# Nanobody variants against an Actinomycetota acylphosphatase

The starting design is a 115-residue nanobody (VHH) modelled against a helix and the neighbouring strands of an acylphosphatase from Actinomycetota. All structures and binding effects described here are computed predictions rather than measurements.

Target sequence: MEDRTRVHVFVNGDLPQQEFCDAIATKAEEQNVTGWVKALSDGRIEAVLEGPRDEVYRVVGLCRAGPKGAKVDGVQVDREPPKNEKTFKKKK

Starting design: QLQLVESGGGLVQAGGSMRLSCAASRNVQAYQTGWHRQAPGKQRELVAKIDFRRTDYADSVKGRFTISRDNTKNTVYLQMNSLKVEDTAVYYCAAGVVINQWDYWGQGTQVTVSS

Here is the predicted structure of the unmutated complex.
């Protein structure tokens, strides 16, 4: 049984939030990463990403670089015990 | 999968300067990056790190060393000025995504400062 990585991510900056969430969801699906992403009312993006380490880190890399139009000022990443997420969702 | 290759090390006299380079195989801005060093008989220590526009340095090198990053070349640099014999060590480039966790390492480059 291979170990899975789970990270909890907050992105702050001058963010086009819906486009950002779309980009994260698309990348997560491409990488077979599960979890969720949510636009926060304070302007941040919150995400949980679970899967194999390198694939999870590729999605975090997108969060750090940002999609077109985003100015990312910071990304907080905390490791959590895996919870066996089955899908990737955009939360409201 | 991220590969890091250091270069630029060698022998230098105390008081001299040297610039280390770390070439990354992927988009380096996707990671926090840093330089660590290990002197003989000592534990490996963080020397400098860079994340976005934020840099941080060990107290022993502040004012003498400068970390920088060129995203277009996927390269991280360490400019070392006013070198001391105590700076003699193997210098390692490292990268990660979780704060204070370094998942990817280069093979190291030797820096030797002679008196």
């Amino acid at each position: 049984m291979e170990d899975r990585t789970r990270v909890h991510v907050f992105v702050n900056g001058d963010l086009p939030q819906q486009e950002f969430c779309d980009a994260i969801a698309t990348k997560a699906e491409e990488q077979n990463v599960t979890g969720w992403v949510k636009a926060l009312s304070d302007g941040r993006i919150e995400a949980v990403l679970e899967g194999p380490r390198d694939e999870v880190y590729r999605v975090v890399g997108l969060c750090r670089a940002g999609p077109k139009g985003a100015k990312v000022d910071g990304v907080q990443v905390d490791r959590e015990p895996p919870k066996n997420e089955k899908t990737f969702k955009k939360k409201k | 999968q991220l590969q890091l290759v250091e270069s630029g090390g060698g022998l230098v006299q105390a008081g001299g300067s040297m610039r280390l380079s770390c070439a990354a195989s992927r988009n380096v801005q996707a990671y926090q990056t840093g330089w660590h060093r290990q002197a003989p008989g000592k534990q490996r220590e963080l020397v400098a790190k860079i994340d976005f526009r934020r840099t941080d340095y060990a107290d022993s090198v502040k004012g003498r060393f400068t970390i920088s990053r060129d995203n277009t070349k996927n390269t991280v640099y360490l400019q070392m000025n006013s070198l001391k014999v105590e700076d003699t060590a193997v210098y390692y480039c490292a990268a990660g995504v979780v704060i204070n966790q370094w998942d990817y390492w280069g093979q190291g480059t030797q820096v030797t400062v002679s008196s």

Numbering is sequential along each chain and follows no antibody scheme. In CDR1, binder A30 rests on target G61, and the backbones of A30 and Y31 hydrogen-bond to target R64. In CDR2, D51 forms a salt bridge with that arginine, while F52 lies against target R64, V72, G74 and V75. In CDR3, V97 contacts target Y57 and V60, and Q101, D103 and Y104 gather around the same tyrosine. Binder D103 also pairs with target R53, and binder Y104 hydrogen-bonds to target D54. Binder R26 and R69 sit near like charges, target R58 and R64 respectively.

Each variant alters the binder and is compared with the baseline, the best design up to that point.

## Q101E

Q101 in CDR3 hydrogen-bonds to target Y57, and glutamate keeps its shape while adding a negative charge. The model predicts that Q101E strengthens the interface.

E101 forms a salt bridge with target R79, and binder I99 gains a backbone-to-backbone hydrogen bond with target V77, although binder A30 loses its packing against target G61. The new charge pair probably helps anchor CDR3 beside the target strand. This variant becomes the baseline.

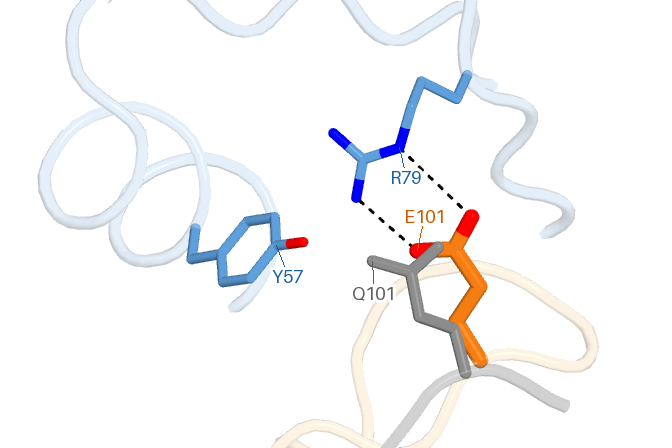
Q101E is shown with the old side chain in gray, the new one in orange, and target Y57 and R79 in blue. In every panel, a dashed line is a polar contact in that particular model; only those that persist from model to model count as bonds in the text.

## D103W

D103 in CDR3 pairs with target R53 and leans on target Y57. Incorporating D103W is expected to reduce affinity sharply.

The variant cannot be placed reliably on the target. Losing the salt bridge while forcing in a large indole ring is a plausible cause, and D103 stays.

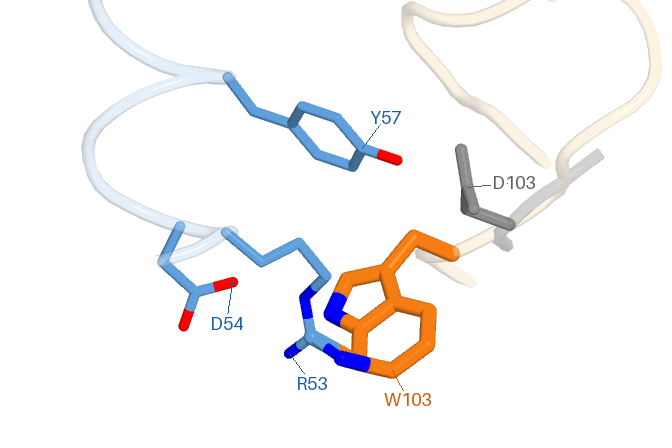
D103W is shown beside target R53, D54 and Y57.

## Y31W

Y31 in CDR1 hydrogen-bonds to target R64 through its backbone. The Y31W change is predicted to compromise affinity severely.

No dependable binding mode emerges. Tryptophan could make the same backbone bond, so that contact does not explain the loss; the tyrosine may instead support the shape of the loop. The change is dropped.

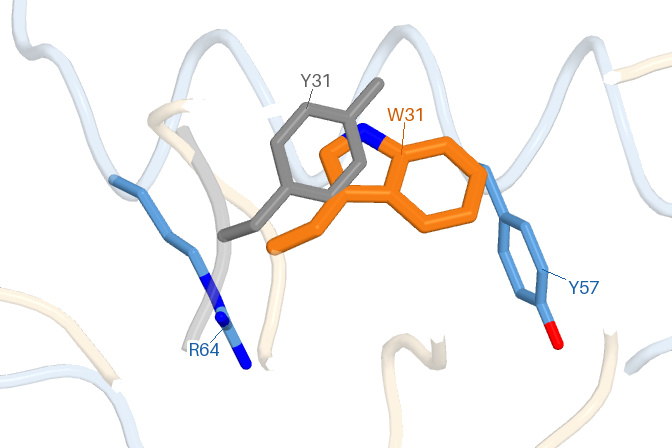
Y31W appears with target Y57 and R64.

## V97Y

V97 in CDR3 sits against Y57 and V60 on the target helix. In the model, V97Y greatly weakens the interface.

The binder's position becomes uncertain. A long ring with a polar tip may suit this nonpolar contact less well than compact valine does. The baseline keeps V97.

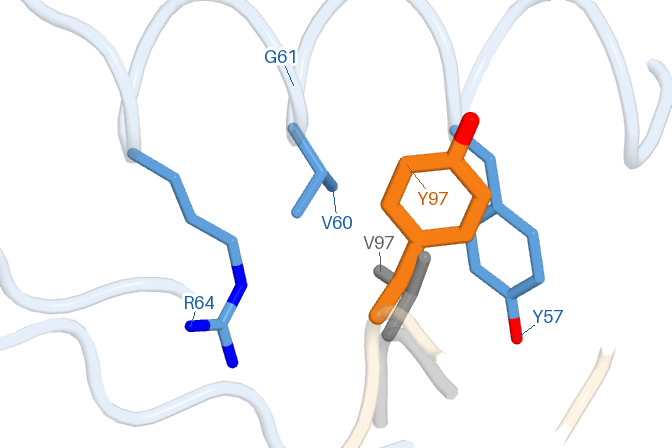
V97Y is drawn with target Y57, V60, G61 and R64.

## V97Q

This variant replaces the same valine, which contacts target Y57 and V60, with a flexible amide side chain. Incorporating V97Q is computed to lower affinity by a large margin.

Again the model settles on no convincing complex. As with tyrosine, burying a polar group without a hydrogen-bond partner could be the cost. The change is not kept.

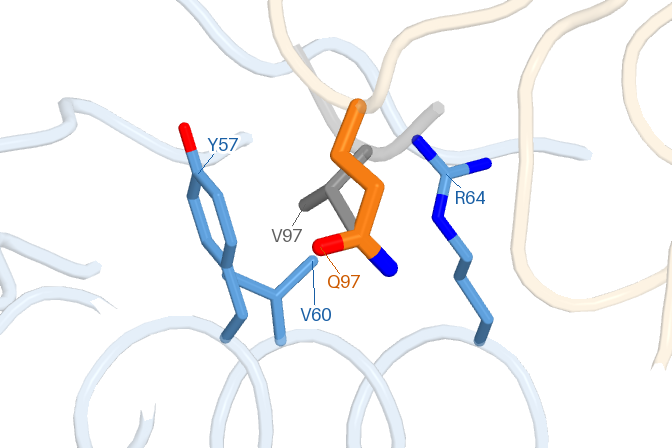
V97Q is shown near target Y57, V60 and R64.

## I99T

I99 in CDR3 meets target V77 through a backbone-to-backbone hydrogen bond, and threonine retains its β-branching while adding a hydroxyl. The I99T change boosts predicted affinity substantially.

T99 keeps that bond, adds a side-chain hydrogen bond to the backbone of target V77, and rests against target Q76. Target R64 now bonds to the backbone of binder V97 instead of A30 and Y31. The hydroxyl likely satisfies an exposed polar group on the strand, which isoleucine cannot do. I99T joins Q101E in the baseline.

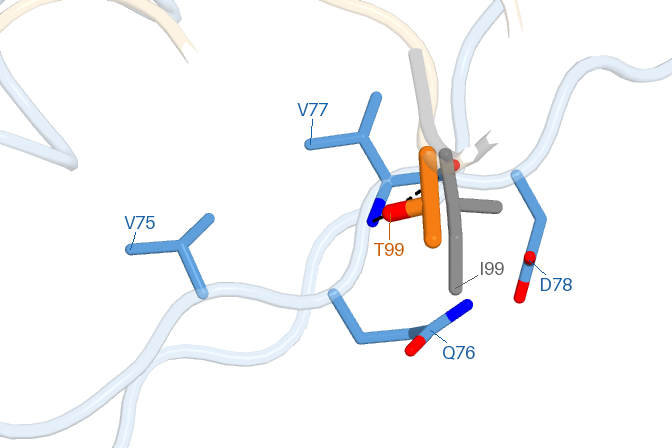
I99T is shown alongside target V75, Q76, V77 and D78.

## Y104W

Y104 in CDR3 only grazes target R53 and Y57 in the current baseline. The model indicates that Y104W leaves the strength of the interface about the same.

W104 settles against target Y57, but binder D103 loses its packing there. One contact seems to replace another, and Y104 is retained.

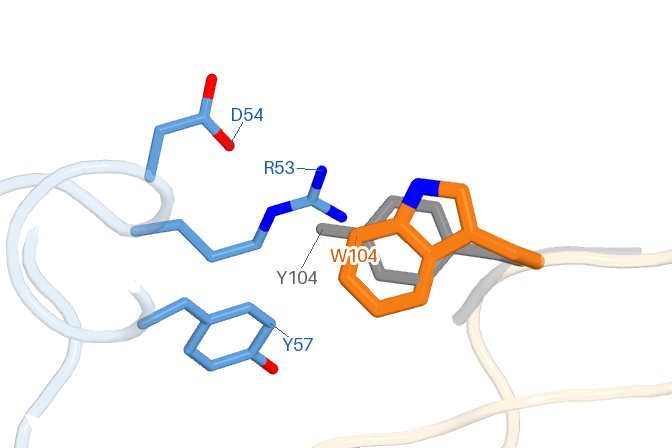
Y104W appears beside target R53, D54 and Y57.

## A30S

A30 in CDR1 now makes only slight contact with target G61 and R64. Incorporating A30S is not expected to alter affinity appreciably.

Serine is just as loosely engaged with both residues, and its hydroxyl apparently finds no partner. The baseline is unchanged.

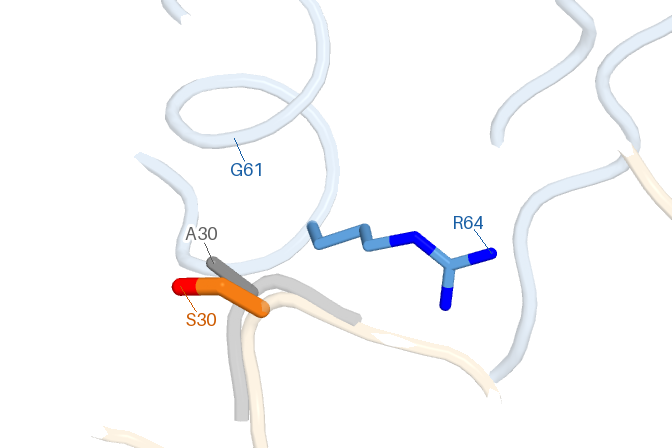
A30S is drawn with target G61 and R64.

## R53H

The binder's own R53, in CDR2, brushes target D73. The R53H change is predicted to have little effect on affinity.

H53 lies against target D73, and binder R54 gains a hydrogen bond to that residue's backbone. These gains may be offset by giving up a positive charge near the aspartate. The change is not carried forward.

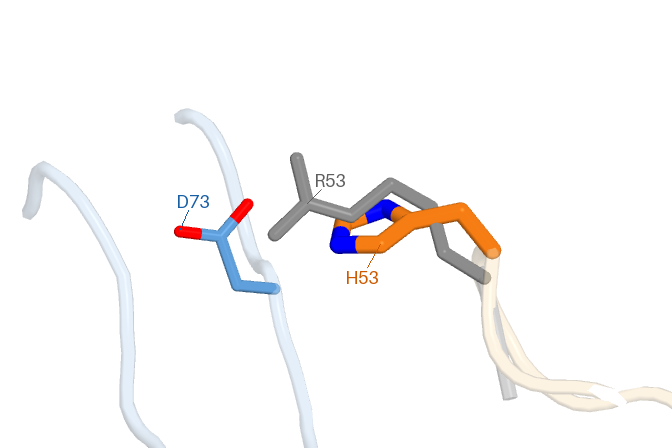
Binder R53H is shown with target D73.

## R54G

Binder R54 in CDR2 has no persistent contact with the target. According to the model, R54G weakens the interface drastically.

The variant has no well-defined placement, and no lost contact accounts for this. Glycine may make CDR2 too flexible to present the neighbouring residues. The arginine stays.

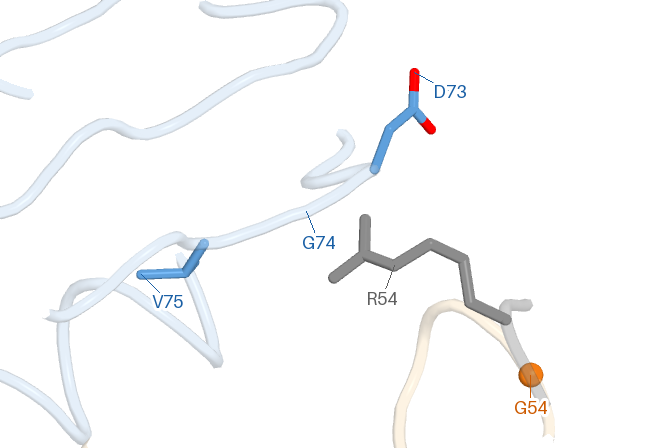
Binder R54G appears near target D73, G74 and V75.

## V98F

V98 in CDR3 nestles among target Y57, V77 and R79. Incorporating V98F is predicted to reduce affinity.

F98 reaches the same residues, but binder T99 loses its hydrogen bonds to target V77 and its packing against target Q76. Binder Q29 gains contact with target A65, while binder R26 approaches the like-charged target R58. The ring probably levers CDR3 away from the strand, and the change is set aside.

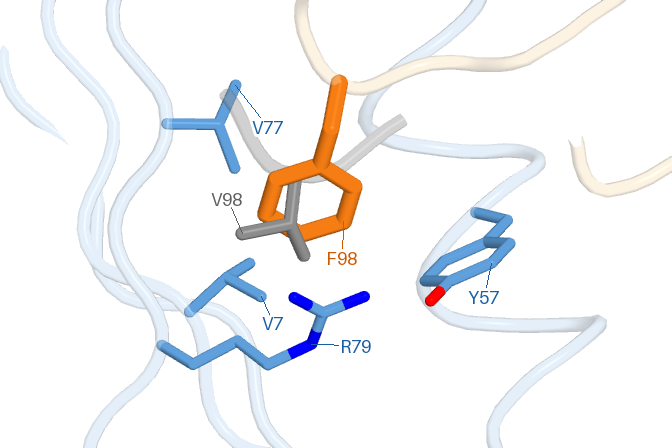
V98F is shown among target V7, Y57, V77 and R79.

## D103Y

In this baseline, D103 in CDR3 both touches and hydrogen-bonds to target Y57. The D103Y change compromises modelled affinity.

Y103 hydrogen-bonds to target R53 and lies against target R53 and Y57, but the hydrogen bond to Y57 is gone. Together with D103W, this suggests that a small acid suits this spot near an arginine better than an aromatic ring. D103 is kept.

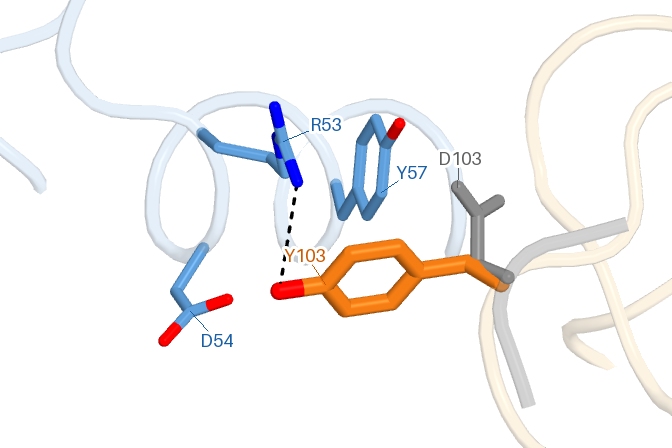
D103Y is drawn beside target R53, D54 and Y57.

## V97W

V97 contacts target Y57 and V60, and its backbone now hydrogen-bonds to target R64. The model predicts that V97W leaves the interface about as strong as before.

W97 spreads across target Y57, G61 and R64. The backbone bond to R64 passes to binder A30, and binder D103 loses its packing against target Y57. Size alone therefore seems not to explain V97Y and V97Q; nonpolar surface may matter more, although those variants arise from an earlier baseline. Valine is retained.

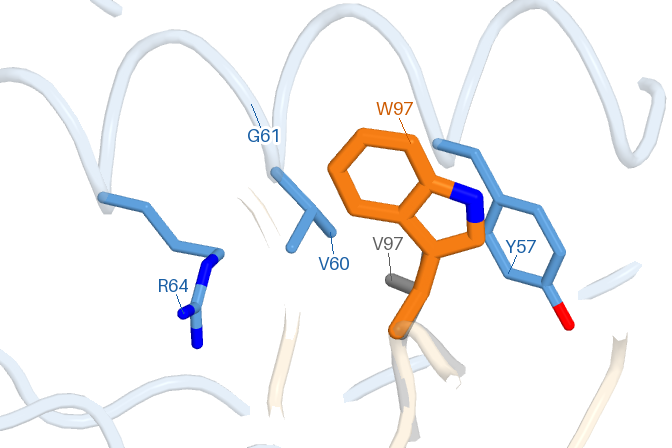
V97W appears with target Y57, V60, G61 and R64.

## A30I

A30 in CDR1 lies just within reach of target G61 and R64, and isoleucine offers a larger nonpolar side chain. Incorporating A30I is expected to boost affinity.

I30 sits against target G61, although binder V97 loses its backbone bond to target R64. Glycine leaves space on a helix surface, which isoleucine plausibly fills better than alanine or serine. The baseline becomes A30I/I99T/Q101E.

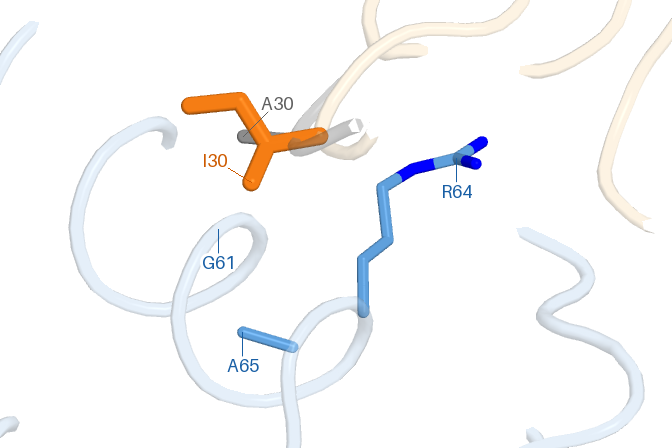
A30I is shown with target G61, R64 and A65.

## F52N/V98I

F52 in CDR2 covers target R64 and the stretch from V72 to V75, while V98 in CDR3 contacts target Y57, V77 and R79. Together, F52N/V98I raises predicted affinity.

N52 hydrogen-bonds to the backbones of target R64 and V72 and lies against V72 and D73. I98 keeps the contacts of valine and also reaches target V7. Binder R53 gains packing and a backbone-to-backbone bond with target D73, and binder R54 meets target N12. The smaller amide may let CDR2 draw closer while isoleucine fills extra space, but this variant cannot separate their contributions. Both changes enter the baseline.

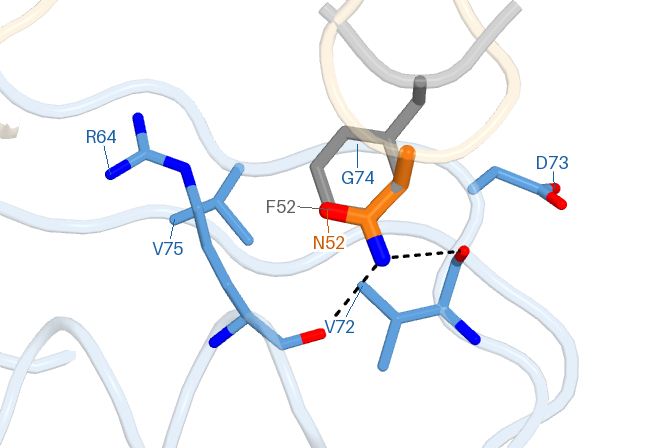
F52N is drawn with target R64, V72, D73, G74 and V75.

## D51Y

D51 in CDR2 forms a salt bridge with target R64. In the model, D51Y weakens the interface severely.

Y51 only skims target R64 and D73. Binder N52 loses its bond to target V72, and packing is lost between binder R54 and target N12 and between binder T99 and target V77. New contacts, N52 with target G74 and a salt bridge from R54 to target D73, do not compensate. Leaving target R64 without its countercharge is the likely main cost, and D51 stays.

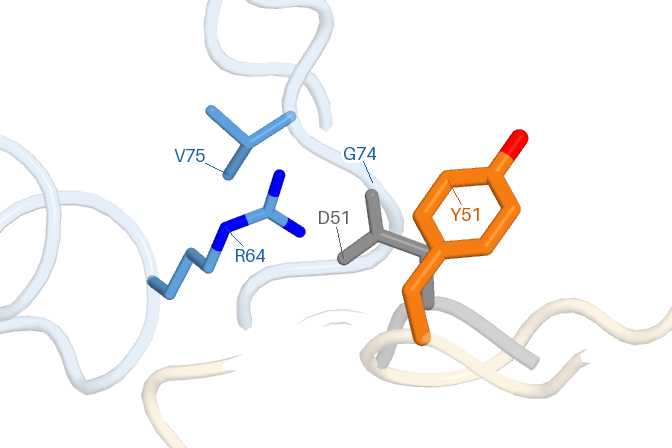
D51Y appears beside target R64, G74 and V75.

## Q29D/Y31E

In CDR1, Q29 rests on target A65 and Y31 has marginal contact with target R64. Incorporating Q29D/Y31E is predicted to reduce affinity greatly.

No trustworthy arrangement of the complex results. Two nearby acids may be costly to strip of water, or the loop may need its tyrosine, as Y31W also suggests. Neither change can be blamed alone, and both are dropped.

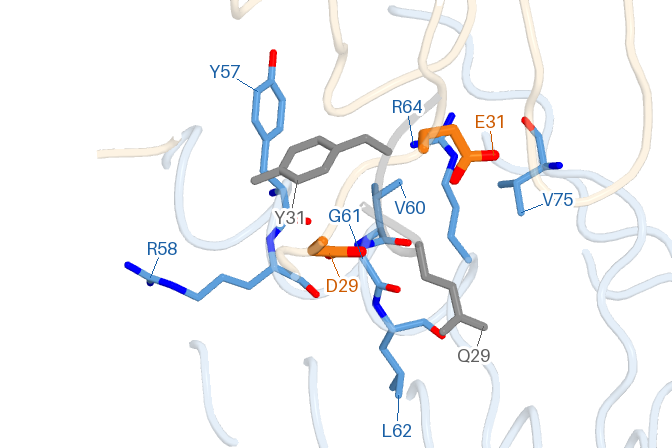
Q29D/Y31E is laid onto the earlier design's pose, with target Y57, R58, V60, G61, L62, R64 and V75.

## Q32Y/I98V

Q32 in CDR1 lightly touches target R64, and I98 in CDR3 contacts target V7, Y57, V77 and R79. The Q32Y/I98V pair lowers computed affinity.

Y32 engages target R64 no better, while V98 no longer reaches target V7 and binder T99 loses packing against target V77. Binder D51 gains contacts with target G74 and V75, and binder E101 with target R79. The loss is consistent with a benefit from isoleucine at position 98, though Y32 may contribute. Neither change is kept.

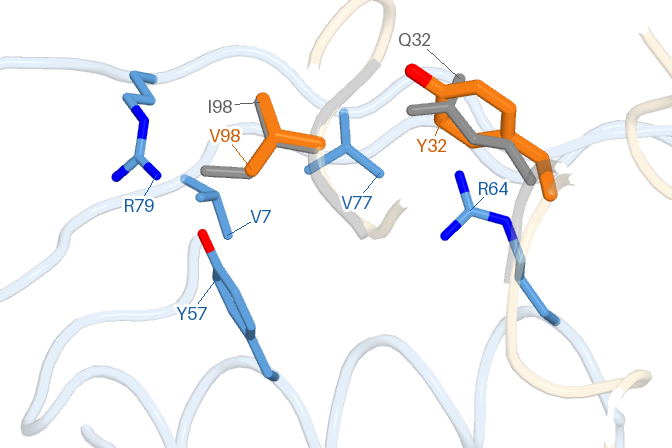
Q32Y/I98V is shown with target V7, Y57, R64, V77 and R79.

## A30I/F52N/V98I/I99T/Q101E

The best design overall carries these five changes. It is predicted to bind far better than the starting design, and its interface is modelled with confidence.

Final design: QLQLVESGGGLVQAGGSMRLSCAASRNVQIYQTGWHRQAPGKQRELVAKIDNRRTDYADSVKGRFTISRDNTKNTVYLQMNSLKVEDTAVYYCAAGVITNEWDYWGQGTQVTVSS

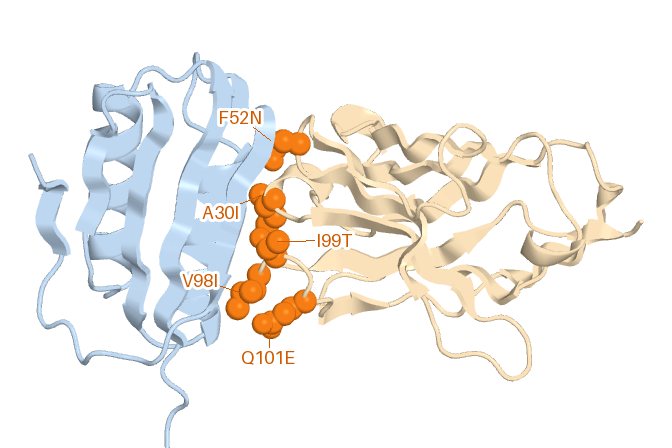
The whole final complex is shown with the target in pale blue, the binder in pale orange, and side chains that differ from the start as orange spheres.

The predictions favor a binder that covers the target helix with nonpolar side chains, hydrogen-bonds to the backbone of the adjacent strand, and pairs acids with target R64 and R79. Binder D51 and E101 supply those acids. On the helix, isoleucine at binder position 30 suits target G61, and valine at 97 suits target Y57 and V60, with tryptophan tolerated. Along the strand, small polar side chains are favored: threonine at binder position 99, and asparagine at 52 in combination with an aliphatic isoleucine at 98.

The predictions disfavor tyrosine or glutamine at binder position 97, phenylalanine at 98, and aromatic replacements for D51 or D103. They also favor keeping binder Y31 and R54, where sparse contact with the target does not mean that a side chain is free to change.